Q: The target is large ribosomal subunit protein uL24: MAAKIRRDDEVIVLTGKDKGKRGKVKNVLSSGKVIVEGINLVKKHQKPVPALNQPGGIVEKEAAIQVSNVAIFNAATGKADRVGFRFEDGKKVRFFKSNSETIK

The starting antibody Fv, numbered sequentially along each chain, is: VH: EVQLVESGGGLVQPGGSLKLSCAASGFTFSIYDMNWVRQAPGKGLEWVARIEAWVYGYDTYYADSVKDRFTISRDDSKNTAYLQMNNLKTEDTAVYYCARESLENDYALDYWGQGTLVTVSS VL: QTVVTQEPSLTVSPGGTVTLTCGSSTGAVTGGNDPNWVQQKPGQAPRGLIGSTSDRLSGTPARFSGSLLGGKAALTLSGVQPEDEAEYYCLLLYSELTVFGGGTKLTVL

The two are predicted to dock like this:
């Protein structure tokens, strides 16, 4: 089955502390989770790496969230949307259900 | 575990009104589209109405048989969907189920309540 | 008036294979109709079985498979069990509205 959410998609968060925020998908994980830019930030201890001039300390990094907690965002309509699938030139592509435009 | 519990059914005269409730638990209610489906005694299933999740604007859709008489709504703060039924007719007699729409499979109704009986009779 | 048509009843022996079909009065059924299937055992509330033509919903046994066949949606049960005796409904999307078929009563003898 083709995935509905892919890297580089703009998505909107559906629930939780980041509800209503948008971000670009950085990674799609095999566990059914995604990492979204600026979303689900957690504090993480980062060890110093002097050879890379990296001092360490506490940094914020995106933690993964369930893919079911995001919806694709359609920039053309300014709203969340749903993903459909169809064939174009023999290849299966995604499209936005609200306006039938192909997704990337 | 996903649970949906309908309530508010009962006996009502033709032309009357009734409001059904669907209390949800065991999942994040606000992100799911919710549906009402009815089943007249001894008959098949008939889809009645759908209300979309907040992110899609809470848009509503109705079967032609109930349009302009029934109103679907939801209160995400109470994890509850509603069906306001006005100008009831004898053909509206049925068990009314609420059903949750799958996030992965659009329009698929993955979990259902046990139903509440509405009887429209003089 | 859009009509979704299913066989009224079918019979299958335990361990057998049966295919239920779901046709549309508007023409051939495609993935754009988002065919899905619901099971209702006697005296029980319905449960979802199949979505998006062929995707098994949570808790659906592997012996249930969905497909498009000859311009109709199809539900195939392979290795039928006695507990599969139930009524099976298909549901098709037409624009923003969904329509149930009349249901197929499956008898396992």

A: All structures and changes in binding here are predictions, not measurements.

Q: Which binds more strongly, heavy D33S or the starting design?

A: The variant is predicted to be stronger. In CDR-H1, Asp33 forms a salt bridge with target Arg82, whereas Ser33 hydrogen-bonds to it. Heavy Glu52 already pairs with that arginine, so another acid may be unnecessary. Heavy Trp54 and Val55 also gain contacts. This becomes the parent sequence.

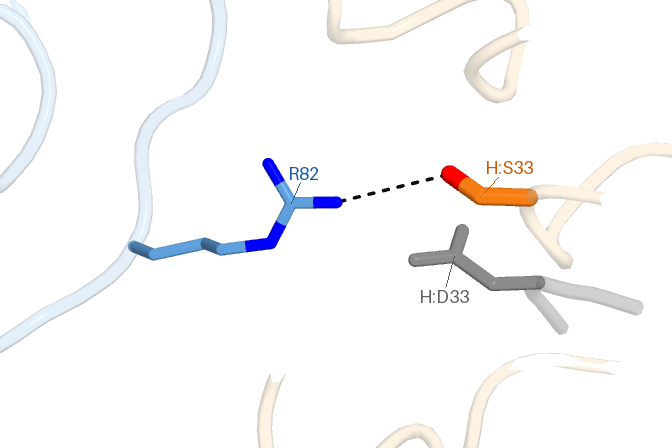
Heavy D33S beside target Arg82, with the old side chain gray, the new one orange and the target blue. Throughout, dashed lines are the polar contacts of just the one model drawn; only those that persist from model to model count as bonds in the text.

Q: Is heavy W54Y likely to make the binder stickier?

A: No, it is predicted to be far less sticky. Trp54 in CDR-H2 rests against target Leu14, Lys19 and Gly20 and hydrogen-bonds to the Leu14 backbone. The tyrosine variant cannot be placed reliably; perhaps its single ring cannot reproduce that fit.

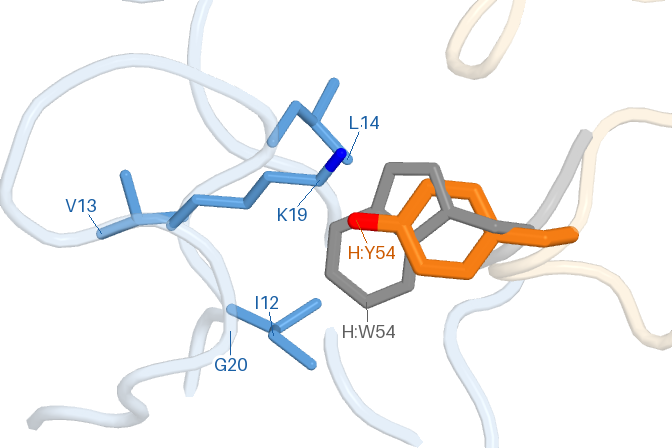
Heavy W54Y with target Leu14, Lys19 and Gly20.

Q: Is heavy S30Y a neutral change?

A: Yes, it is modelled as neutral. Ser30 in CDR-H1 only grazes target Lys19, while tyrosine lies against Lys19 and Thr15 and hydrogen-bonds to the latter. The added contacts bring no evident benefit, so serine stays.

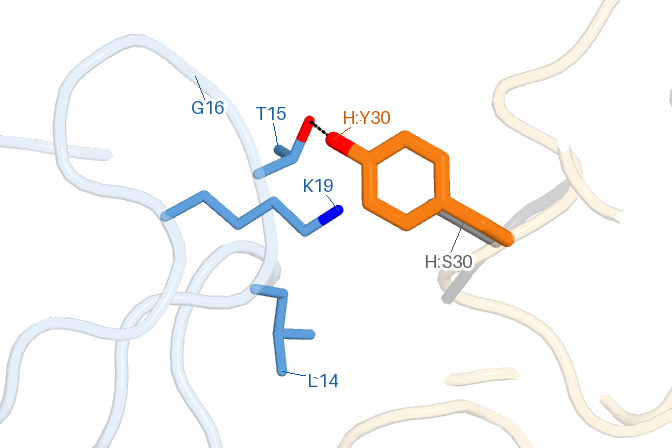
Heavy S30Y with target Thr15 and Lys19.

Q: Would heavy W54L strengthen the grip?

A: No, the predicted grip is much weaker, and no dependable pose emerges. Leucine lacks tryptophan's broad ring and hydrogen-bond donor, which suggests that hydrophobicity alone is insufficient around target Leu14.

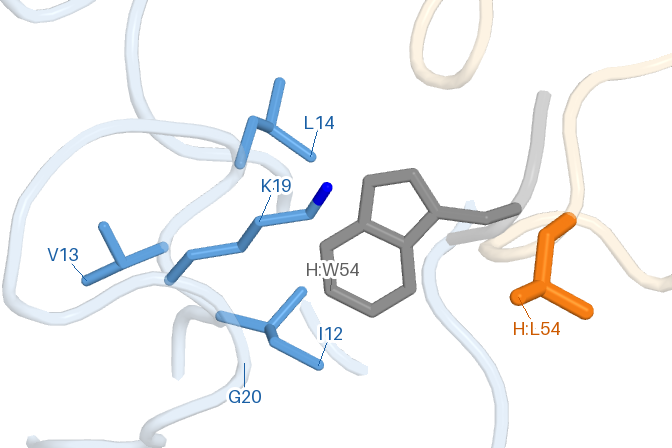
Heavy W54L with target Leu14, Lys19 and Gly20.

Q: Is heavy V55I an upgrade?

A: No, a predicted downgrade. Both residues touch target Leu14 and Ala80 from CDR-H2. Isoleucine also reaches Ile12, but loses valine's backbone hydrogen bond with Ala80, and heavy Asp59 loses its salt bridge to target Lys79. The extra bulk may displace the loop.

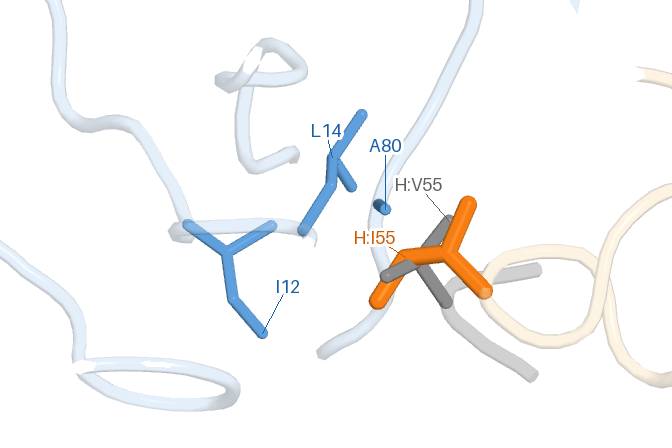
Heavy V55I with target Ile12, Leu14 and Ala80.

Q: How do heavy Y32R and heavy A108N together rank against the parent sequence?

A: The parent sequence is expected to bind more strongly. Neither position, in CDR-H1 and CDR-H3 respectively, touches the target consistently before or after, so contacts don't explain the loss.

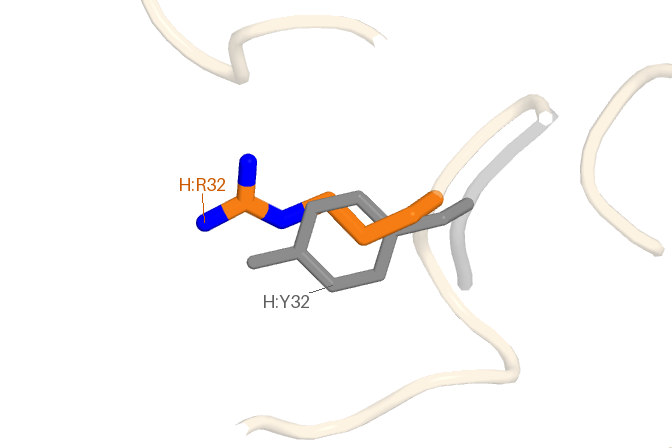
Heavy Y32R, with no target residue near enough to draw.

Q: Is heavy G57D likely to make the binder stickier?

A: Yes, it is predicted to be stickier, and it is kept. This CDR-H2 position only brushes target Lys79 either way. Elsewhere, heavy Tyr107 gains a hydrogen bond to target Arg82 and heavy Leu103 engages target Lys4 and Ser68, while other bonds disappear. Added negative charge may suit this basic surface, but the cause is unclear.

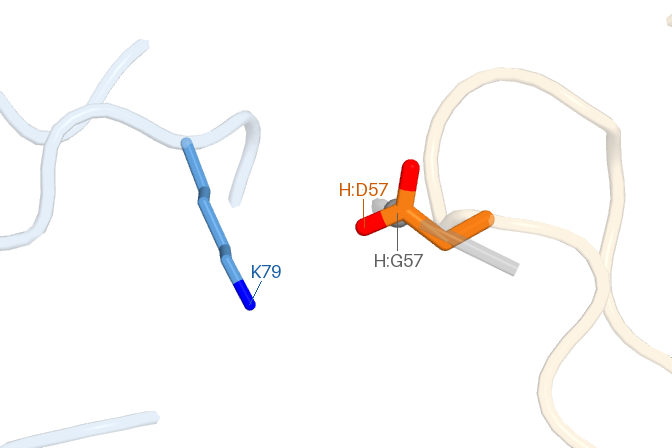
Heavy G57D with target Lys79.

Q: Is light D34P neutral for binding?

A: Yes, it is computed to be neutral. Proline removes the CDR-L1 salt bridge to target Lys97, but heavy Asp106 picks up that lysine and heavy Asp57 pairs with target Lys79, possibly compensating. Light Asp34 stays.

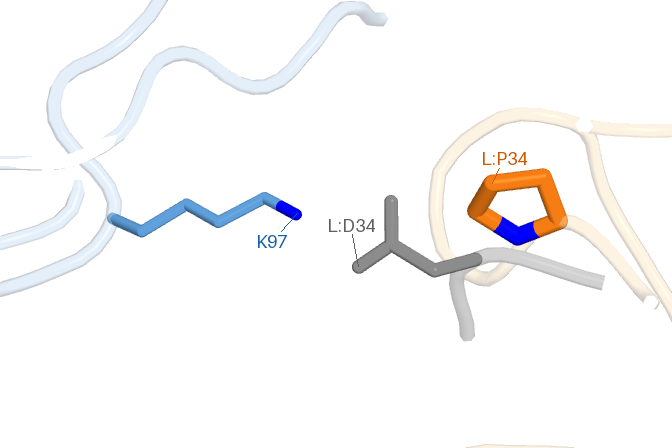
Light D34P with target Lys97.

Q: Would heavy I31Q tighten the grip?

A: No, it loosens the modelled grip. Glutamine keeps isoleucine's CDR-H1 contacts with target Leu14 and Thr15 and adds a hydrogen bond to Asn69. That bond may not repay the cost of burying a polar amide against leucine.

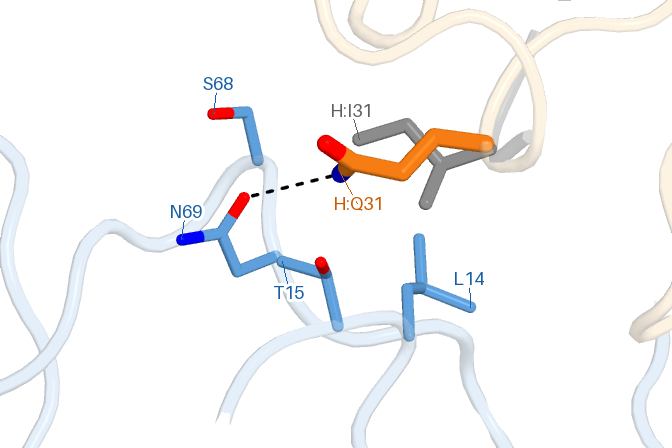
Heavy I31Q with target Leu14, Thr15 and Asn69.

Q: Is heavy E52D an upgrade?

A: Yes, a predicted upgrade, and it joins the parent sequence. Both acids form a salt bridge from CDR-H2 to target Arg82, although heavy Asp106 and Tyr107 now lose their bonds to it. The shorter side chain may hold the arginine with less loss of flexibility.

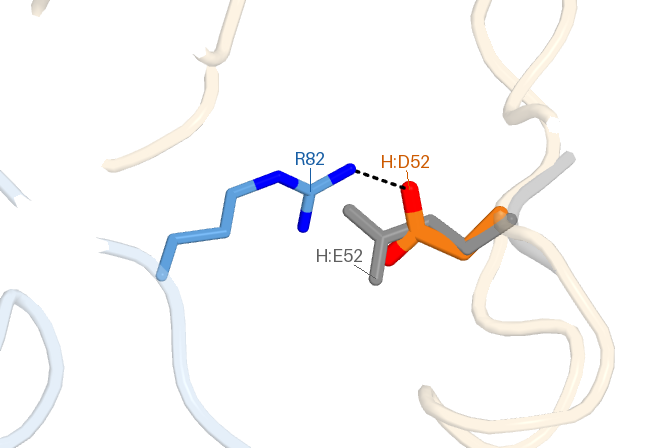
Heavy E52D with target Arg82.

Q: Which binds more strongly, the parent sequence or heavy L103F with light G32D?

A: The variant appears stronger in the prediction, and both replacements carry forward. In CDR-H3, Phe103 keeps leucine's backbone hydrogen bond to target Lys4 and extends its packing from Ser68 to Lys4 and Val67. In CDR-L1, Asp32 keeps glycine's backbone bond to target Lys97 and brings a complementary charge. This trial cannot separate their contributions.

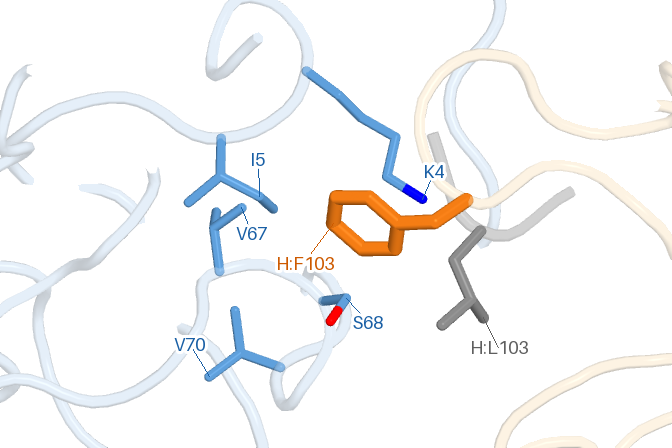
Heavy L103F with target Lys4, Val67 and Ser68.

Q: Are heavy D57E and light D34P together likely to make it stickier?

A: No, it is expected to be far less sticky. Heavy Glu57 reaches target Lys79 for a salt bridge, but light Pro34 gives up target Lys97. Heavy Phe103 also loses its packing against target Lys4 and Val67, and heavy Asp106 its bond to target Val83. Proline is tolerated in an earlier parent sequence, but that doesn't establish which replacement is responsible here.

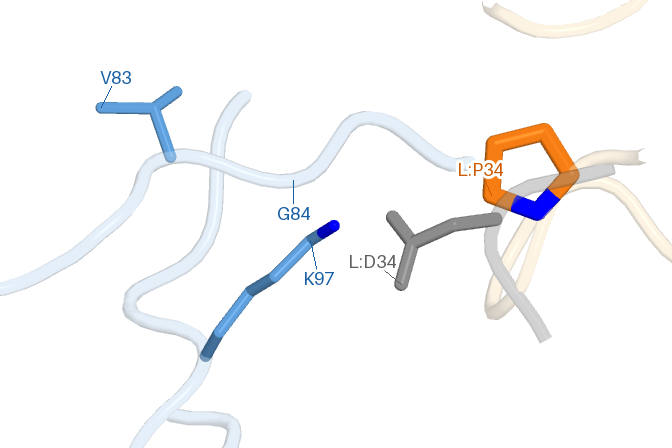
Light D34P with target Val83, Gly84 and Lys97.

Q: Is heavy F103P a neutral change?

A: Yes, predicted binding is about level. Proline retains the backbone bond to target Lys4 and the contact with Ser68, losing the ring's other packing, while heavy Ile31 gains contact with target Asn69. The ring seems dispensable, though Phe103 stays.

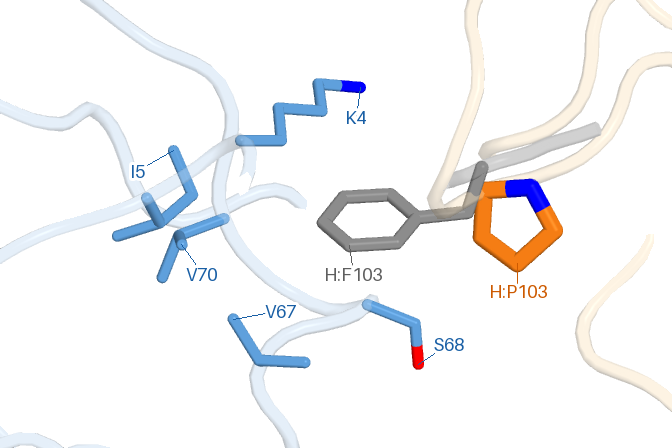
Heavy F103P with target Lys4, Val67 and Ser68.

Q: Would light S52L strengthen the grip?

A: No, it greatly weakens the computed grip. Both residues meet target Phe85 from CDR-L2, but serine's backbone hydrogen bond to target Lys92 is lost. Leucine's bulk may push that backbone out of reach.

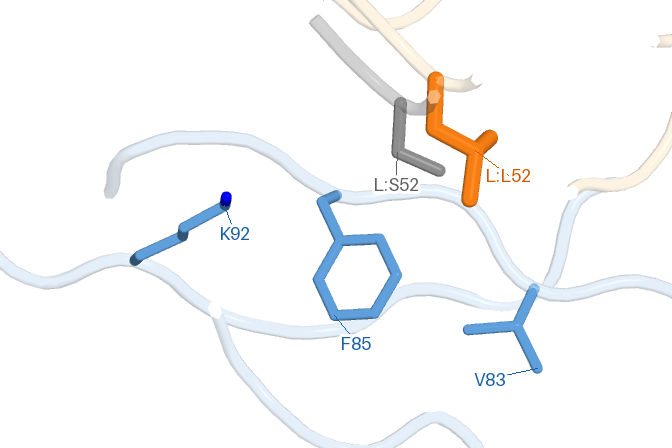
Light S52L with target Phe85 and Lys92.

Q: Is heavy F103Y an upgrade?

A: No, more of a sidegrade in the prediction. Tyrosine preserves phenylalanine's contacts and adds hydrogen bonds to the target backbone at Val67 and Val70. These may merely replace bonds to water. Phenylalanine remains.

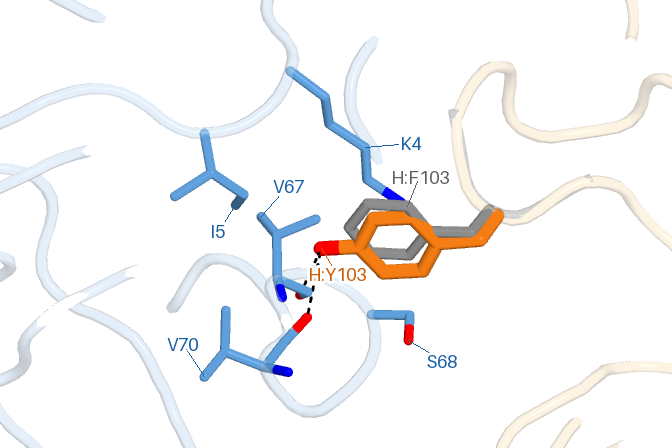
Heavy F103Y with target Lys4, Val67 and Val70.

Q: How does light G31L rank against the parent sequence?

A: The parent sequence has the stronger predicted binding. Gly31 in CDR-L1 skims target Phe85, Phe95 and Lys97, whereas leucine presses against Phe85, Arg86, Phe87 and Lys92. However, heavy Tyr56 loses its bond to target Asp81, and heavy Phe103 its packing against target Lys4 and Val67. Accommodating leucine may shift the whole binder.

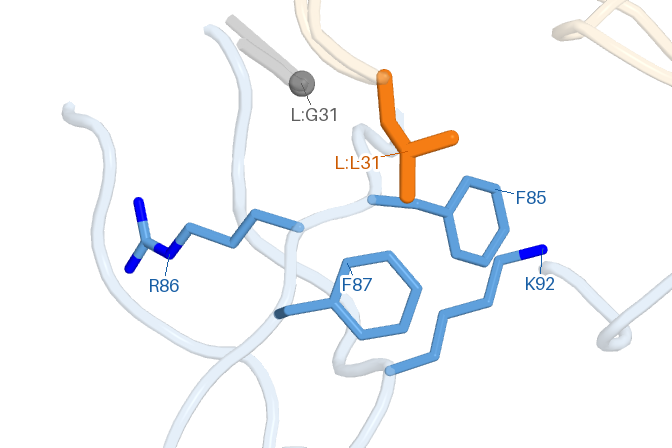
Light G31L with target Phe85, Arg86, Phe87 and Lys92.

Q: Is heavy S33A likely to make the binder stickier?

A: No, binding is expected to be about unchanged. Alanine loses serine's hydrogen bond to target Arg82, while heavy Asp106 gains a salt bridge there. Being small and uncharged may matter more than the hydroxyl. Ser33 stays.

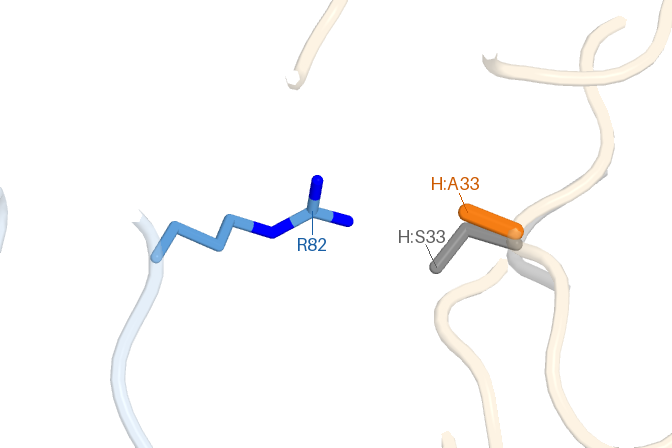
Heavy S33A with target Arg82.

Q: Is heavy I31W neutral for binding?

A: No, it is predicted to be highly detrimental. Isoleucine sits against target Leu14 and Thr15, but tryptophan moves to Val67 and Ser68. Heavy Trp54 shifts too, losing its bond to target Leu14 and its contact with Lys19. The new ring seems too large for the original pose.

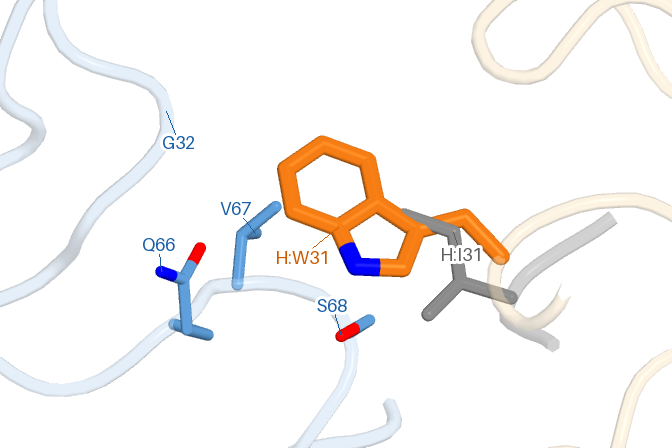
Heavy I31W with target Val67 and Ser68, the old binder laid onto the new pose.

Q: Which design is best overall?

A: The one carrying heavy D33S, E52D, G57D and L103F with light G32D. It is predicted to bind far better than the start, with a confidently modelled interface.

Its sequence is: VH: EVQLVESGGGLVQPGGSLKLSCAASGFTFSIYSMNWVRQAPGKGLEWVARIDAWVYDYDTYYADSVKDRFTISRDDSKNTAYLQMNNLKTEDTAVYYCARESFENDYALDYWGQGTLVTVSS VL: QTVVTQEPSLTVSPGGTVTLTCGSSTGAVTGDNDPNWVQQKPGQAPRGLIGSTSDRLSGTPARFSGSLLGGKAALTLSGVQPEDEAEYYCLLLYSELTVFGGGTKLTVL

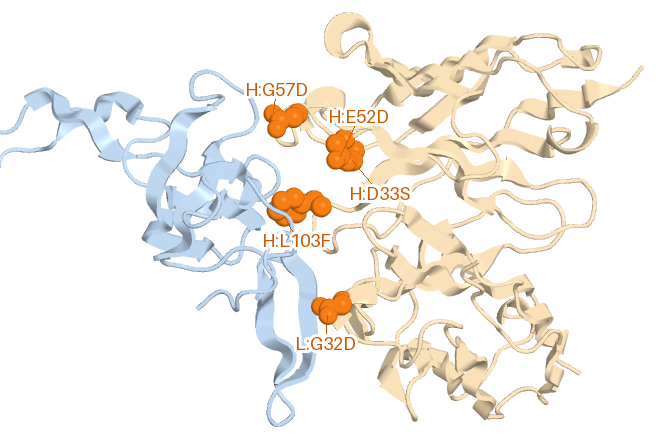
The final complex, with the target pale blue, the binder pale orange and the changed side chains as orange spheres.

Q: What does this target want from a binder?

A: The predictions favor closely fitted hydrophobic side chains around target Leu14: heavy Trp54, flanked by Ile31 and Val55. Around target Arg82, they favor a short acid at heavy 52 and a small, uncharged residue at heavy 33. Aspartate suits heavy 57, while heavy 103 accepts phenylalanine, tyrosine or proline, each keeping a backbone bond to target Lys4. In the final model, heavy Asp106, light Asp34 and light Asp55 pair with target Lys4, Lys97 and Lys92 respectively.

The predictions disfavor shrinking heavy Trp54, placing glutamine at heavy 31, and adding bulk at heavy 31 or 55 or light 31 or 52. Extra contacts alone are a poor guide, especially when they come at the expense of existing ones.